A lone aspartate sits at the edge of a hydrophobic patch, on a site whose other charged residues are all lysines. The site belongs to the target, a response regulator from Emticicia (possibly one domain of it), and the binder is a 93-residue helical minibinder. All structures here, and the direction of every change in binding, come from computation and have not been checked by experiment.

Target sequence: MMNNLEKNEQKRCVLLVDDDKIINFMHQKLIKNCELPYPVEVVMSGQEALDYLTGKGAFEGIENRMLPGLVLLDINMPVMDGWAFLENYCTIDEKLRKGVFIVMLTSSIDPADKRRAEQNKDVRLYVNKPLTKGNLLKIIESYSQYLSNQISV

Starting design: MSEEEIRRRLRRLFRKLLRYKDRVKANSDDEEDRESNLEHLIEAFLYALIEEFGLDPDELREKARAFRRFFRDDRNFRRIFDREFRKLLRQLR

The binder's first helix runs past the target's Asp20, Ile22 and Pro130. Its second lies against the target helix that carries Lys21, Phe25, Met26 and Lys29. Each step mutates the best design so far and is judged against it.

The first step is N27L+N37D. In the binder's first helix, Asn27 only grazes the target's Asn128, Thr132 and Asn135, while Asn37, in the second, rests on Thr132 and hydrogen-bonds to the Lys133 backbone. Predicted binding is improved, and both mutations are carried forward. Leu27 settles against Asn128, and Asp37 keeps the old contacts. Closer packing or a negative charge near Lys133 may help, but their effects cannot be separated.

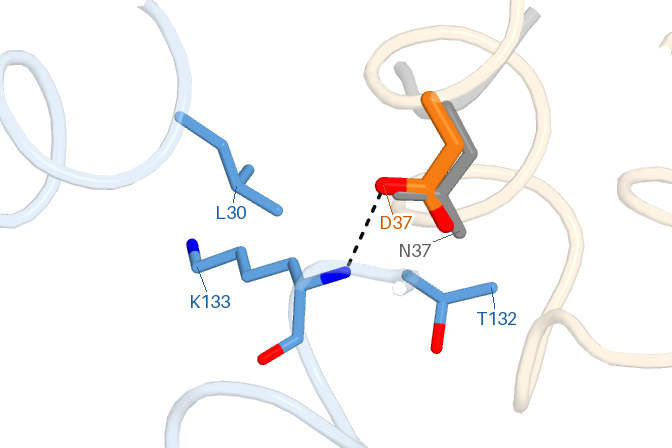
N37D beside the target's Leu30, Thr132 and Lys133, with the old side chain gray, the new one orange and target residues blue. Dashes in these pictures mark polar contacts in a single prediction; the description keeps to bonds found in a majority of the models.

Y20F removes the hydroxyl from Tyr20, a first-helix residue that hydrogen-bonds to the target's Asp20 and lies against Ile22, Ile23 and Pro130. The variant underperforms by a wide margin in silico. The ring keeps its hydrophobic neighbors but loses Asp20, and the binder's Glu52 loses its salt bridge to the target's Lys21. The hydroxyl probably gives the aspartate a polar partner where the binder displaces water.

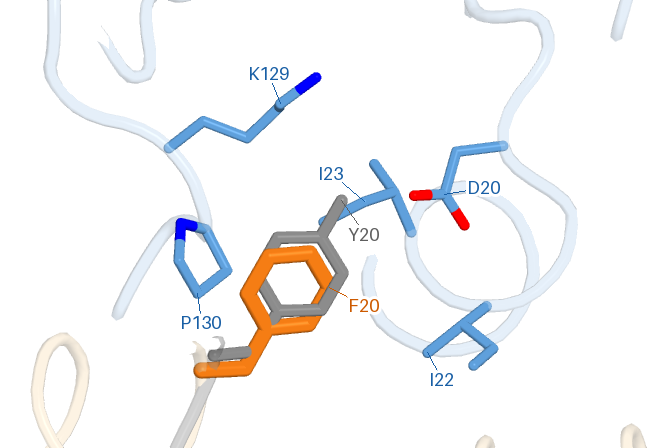
Y20F with the target's Asp20, Ile22, Ile23 and Pro130.

A44G deletes a second-helix methyl group that touches the target's Ile22, Phe25 and Met26. This is computed to be favorable, and the variant becomes the best design so far. Gly44 hardly contacts the target, while the binder's Ala48 regains its original packing against Lys21 and Ile22. Glycine usually costs helix stability, but here it may let the two helices sit closer.

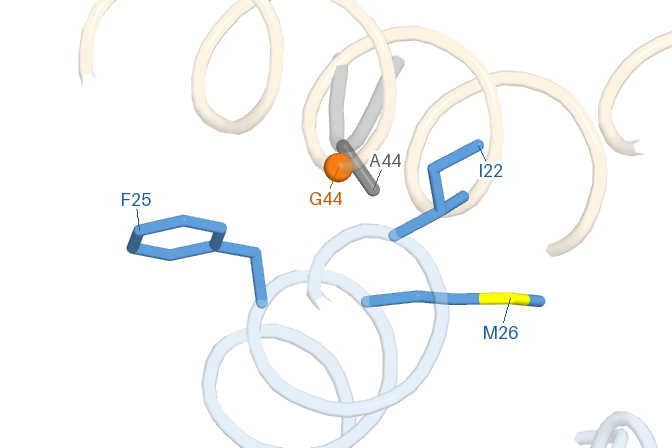
A44G facing the target's Ile22, Phe25 and Met26.

D30G+Y47A changes a binder loop residue with no lasting target contact and a second-helix tyrosine that leans on the target's Phe25. Predicted binding is essentially unchanged, so neither is kept. Gly30 stays clear of the target and Ala47 still reaches Phe25, which suggests that this contact does not need a ring.

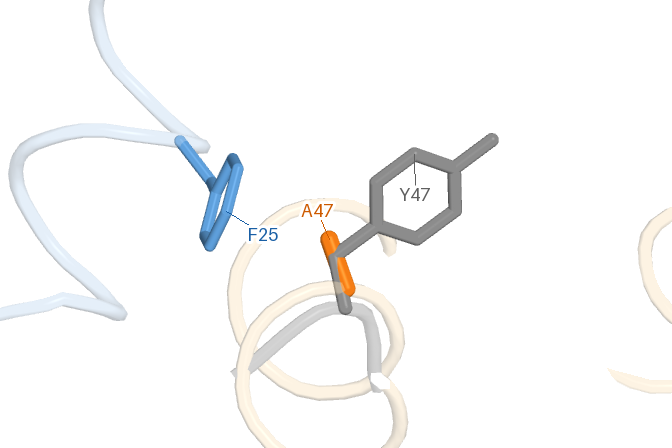
Y47A next to the target's Phe25.

D33N+Y47S replaces the same tyrosine along with the binder's Asp33, which brushes the target's Lys133 from the second helix. The model finds little difference, and the pair is dropped. Asn33 remains marginal, and even the small, polar Ser47 maintains contact with Phe25.

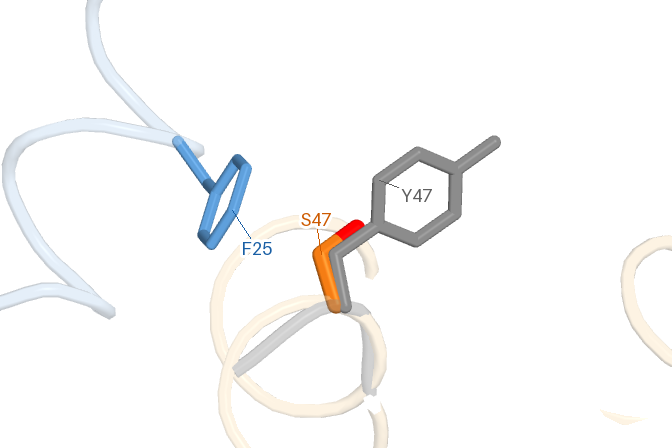
Y47S next to the target's Phe25.

A48Y puts a large ring on the second helix, where alanine meets the target's Lys21 and Ile22. It is predicted to impair binding. Tyr48 adds a contact with Phe25, but the binder's Leu13, Glu43 and Glu51 lose their packing against Ile22, Lys29 and Lys21, respectively. The extra bulk may wedge the surfaces apart, so a local gain has to be weighed against the whole interface.

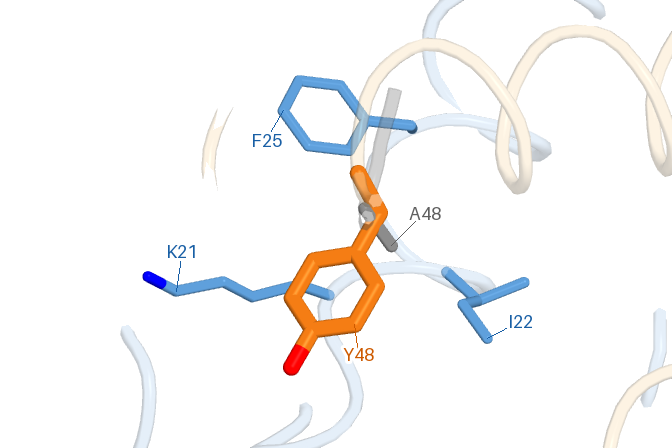
A48Y with the target's Lys21, Ile22 and Phe25.

S36E replaces a second-helix serine that has no stable partner on the target. The variant performs about the same in silico and is not retained. Glu36 forms a salt bridge with the target's Lys133, but surface ion pairs often barely repay the cost of shedding water, which may be the case here.

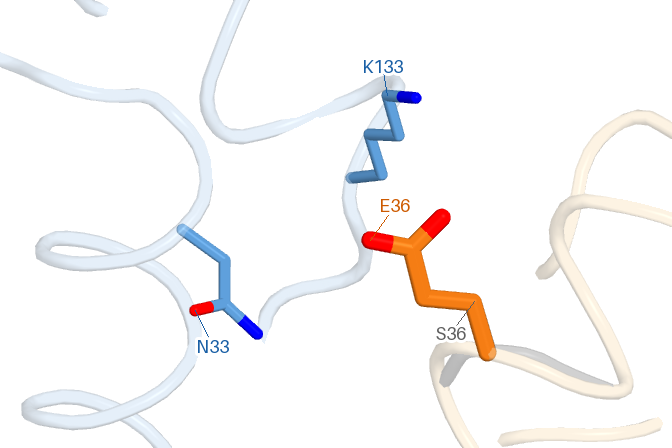
S36E near the target's Asn33 and Lys133.

In H40Y+Q91E, the second-helix histidine touches the target's Lys29 and Leu30 and hydrogen-bonds to Asn33, while Gln91, in the binder's fourth helix, is off the interface. The pair is computed to be neutral and is set aside. Glu91 finds no partner, and Tyr40 keeps the histidine's contacts and adds Met26, apparently to little effect.

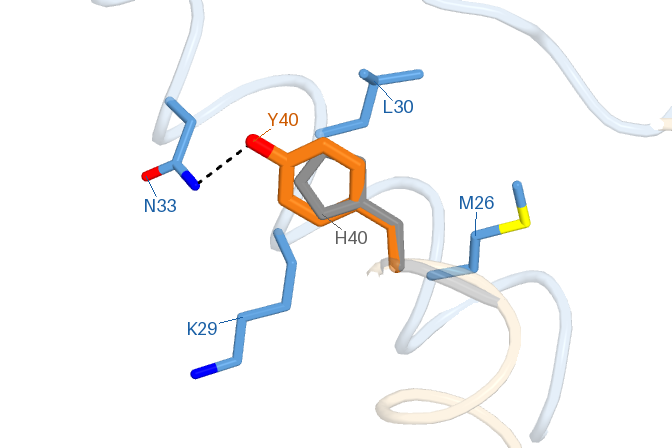
H40Y among the target's Met26, Lys29, Leu30 and Asn33.

E43R+A48V alters the second helix where Glu43 forms a salt bridge with the target's Lys29 and Ala48 meets Lys21 and Ile22. By the model, this variant is less likely to bind. Arg43 trades Lys29 for Phe25. Val48 keeps its neighbors, but the binder's Tyr20 loses Ile22 and its Glu51 loses Lys21 and Phe25. Charge repulsion, crowding at position 48 or both could be responsible.

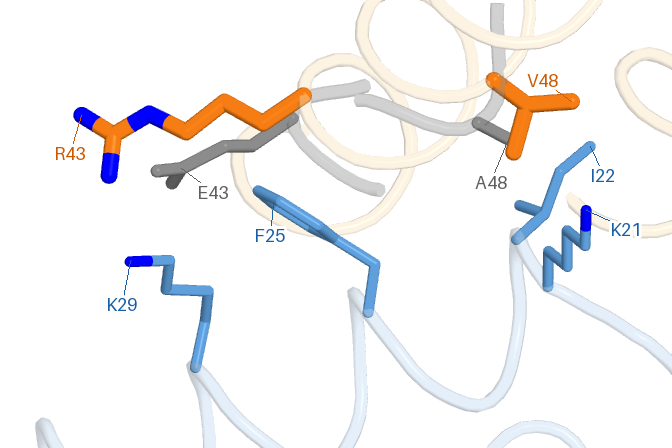
E43R+A48V with the target's Lys21, Ile22, Phe25 and Lys29.

D29Q+L41F changes a loop aspartate that skims the target's Gly134 and a second-helix leucine seated on Met26. Predicted binding is sharply reduced. Gln29 now rests against Gly134 and Phe41 reaches Ile22 as well as Met26, so the contacts alone do not explain the loss. The ring may fit poorly, though its effect is not isolated.

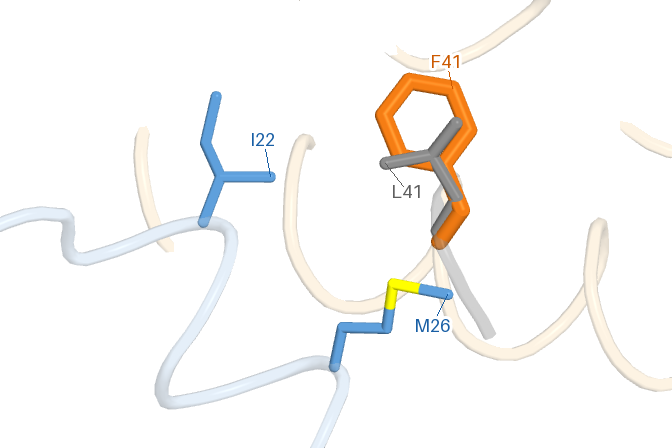
L41F beside the target's Ile22 and Met26.

E43V removes the binder charge that pairs with the target's Lys29. Predicted binding holds level, and the glutamate stays. Val43 still lies against the lysine, which suggests that the salt bridge is dispensable and that its loss alone does not explain E43R+A48V.

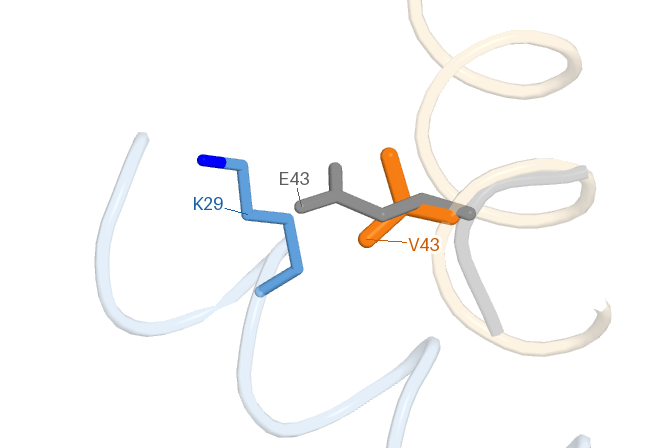
E43V next to the target's Lys29.

L27F+H40L replaces the binder leucine on the target's Asn128 and the histidine bonded to Asn33. The variant neither outperforms nor underperforms in silico, and it is not adopted. Phe27 keeps Asn128, and Leu40 keeps Lys29 and Leu30 but gives up Asn33. Among other shifts, the binder's Arg23 gains a hydrogen bond to Asn128 while its Ala48 loses contact, so gains and losses may cancel.

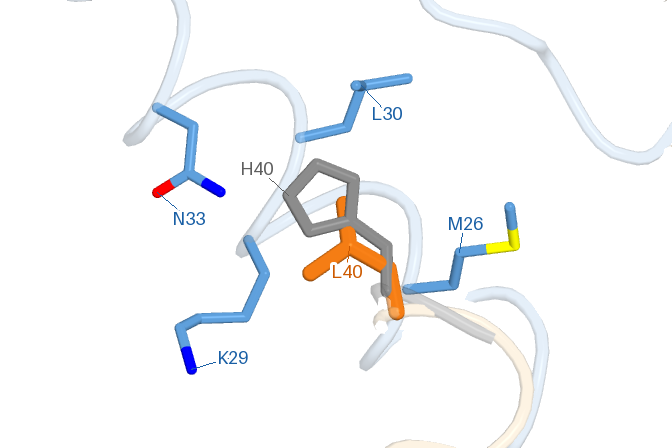
H40L among the target's Met26, Lys29, Leu30 and Asn33.

D37I+E51D changes two second-helix acids: Asp37, which touches the target's Thr132 and bonds to the Lys133 backbone, and Glu51, which lies against Lys21 and Phe25. The pair is computed to be unfavorable. Ile37 keeps Thr132 but cannot make the hydrogen bond. Asp51 gains a salt bridge to Lys21, while the binder's Lys16 loses its own to Asp20. The missing polar contacts are a plausible cause, although neither mutation is tested alone.

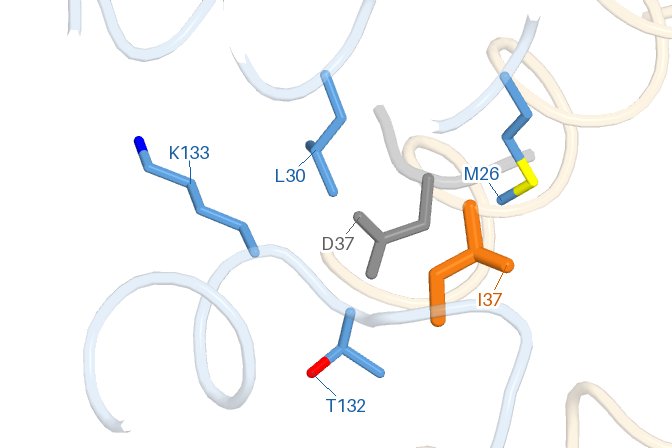
D37I with the target's Met26, Leu30, Thr132 and Lys133.

S28D+L41Q mutates a binder loop serine that barely reaches the target's Thr132, together with the leucine on Met26. Predicted binding is greatly reduced. The model cannot place the binder reliably, so there are no new contacts to interpret. Both variants that replace Leu41 fare very poorly, hinting that its shape and hydrophobicity matter, but each also carries a loop mutation.

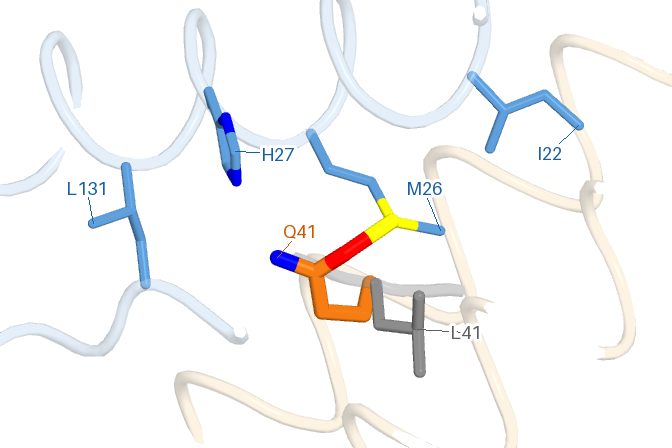
L41Q with the target's Ile22, Met26, His27 and Leu131.

H40Y, now on its own, replaces the binder histidine that contacts the target's Lys29, Leu30 and Asn33. Predicted binding is about the same, and histidine remains. Tyr40 again preserves the hydrogen bond and adds Met26, consistent with a position that tolerates several side chains.

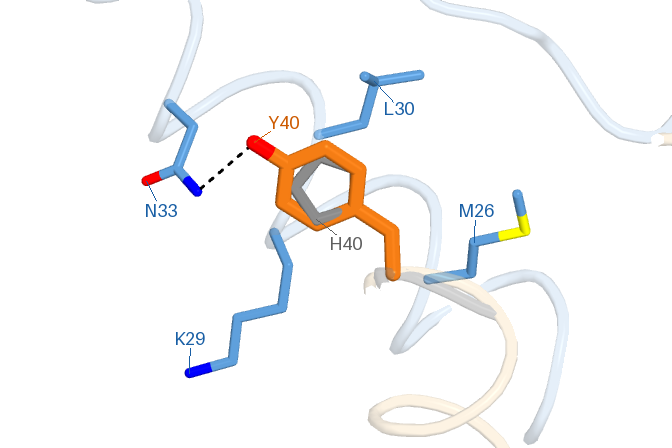
H40Y beside the target's Met26, Lys29, Leu30 and Asn33.

The best design overall carries N27L+N37D+A44G. It is predicted to bind far better than the starting design, and its interface is modelled with confidence.

Final design: MSEEEIRRRLRRLFRKLLRYKDRVKALSDDEEDRESDLEHLIEGFLYALIEEFGLDPDELREKARAFRRFFRDDRNFRRIFDREFRKLLRQLR

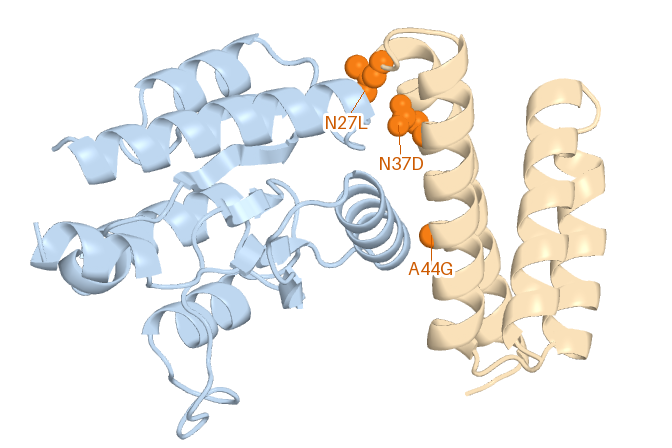
The final complex, with the target pale blue, the binder pale orange and the side chains that differ from the start as orange spheres.

For this target, the predictions favor a close hydrophobic fit edged by well-placed hydrogen bonds. On the binder's first helix, they call for tyrosine at position 20, with its hydroxyl on the target's Asp20 and its ring against Ile22, Ile23 and Pro130. On the second, they favor glycine at 44 and a small residue such as alanine at 48. Evidence from paired mutations also supports leucine at 41 against the target's Met26, and a hydrogen-bond acceptor such as aspartate at 37 for the Lys133 backbone, together with leucine at 27.

Binder positions 36, 40 and 47 look permissive, and 43 accepts valine, so extra peripheral contacts and salt bridges are expected to bring little. The predictions argue against removing the hydroxyl at 20 or adding bulk at 48 and, less certainly, against an aromatic or polar residue at 41, a purely hydrophobic one at 37, or a positive charge facing the target's Lys29.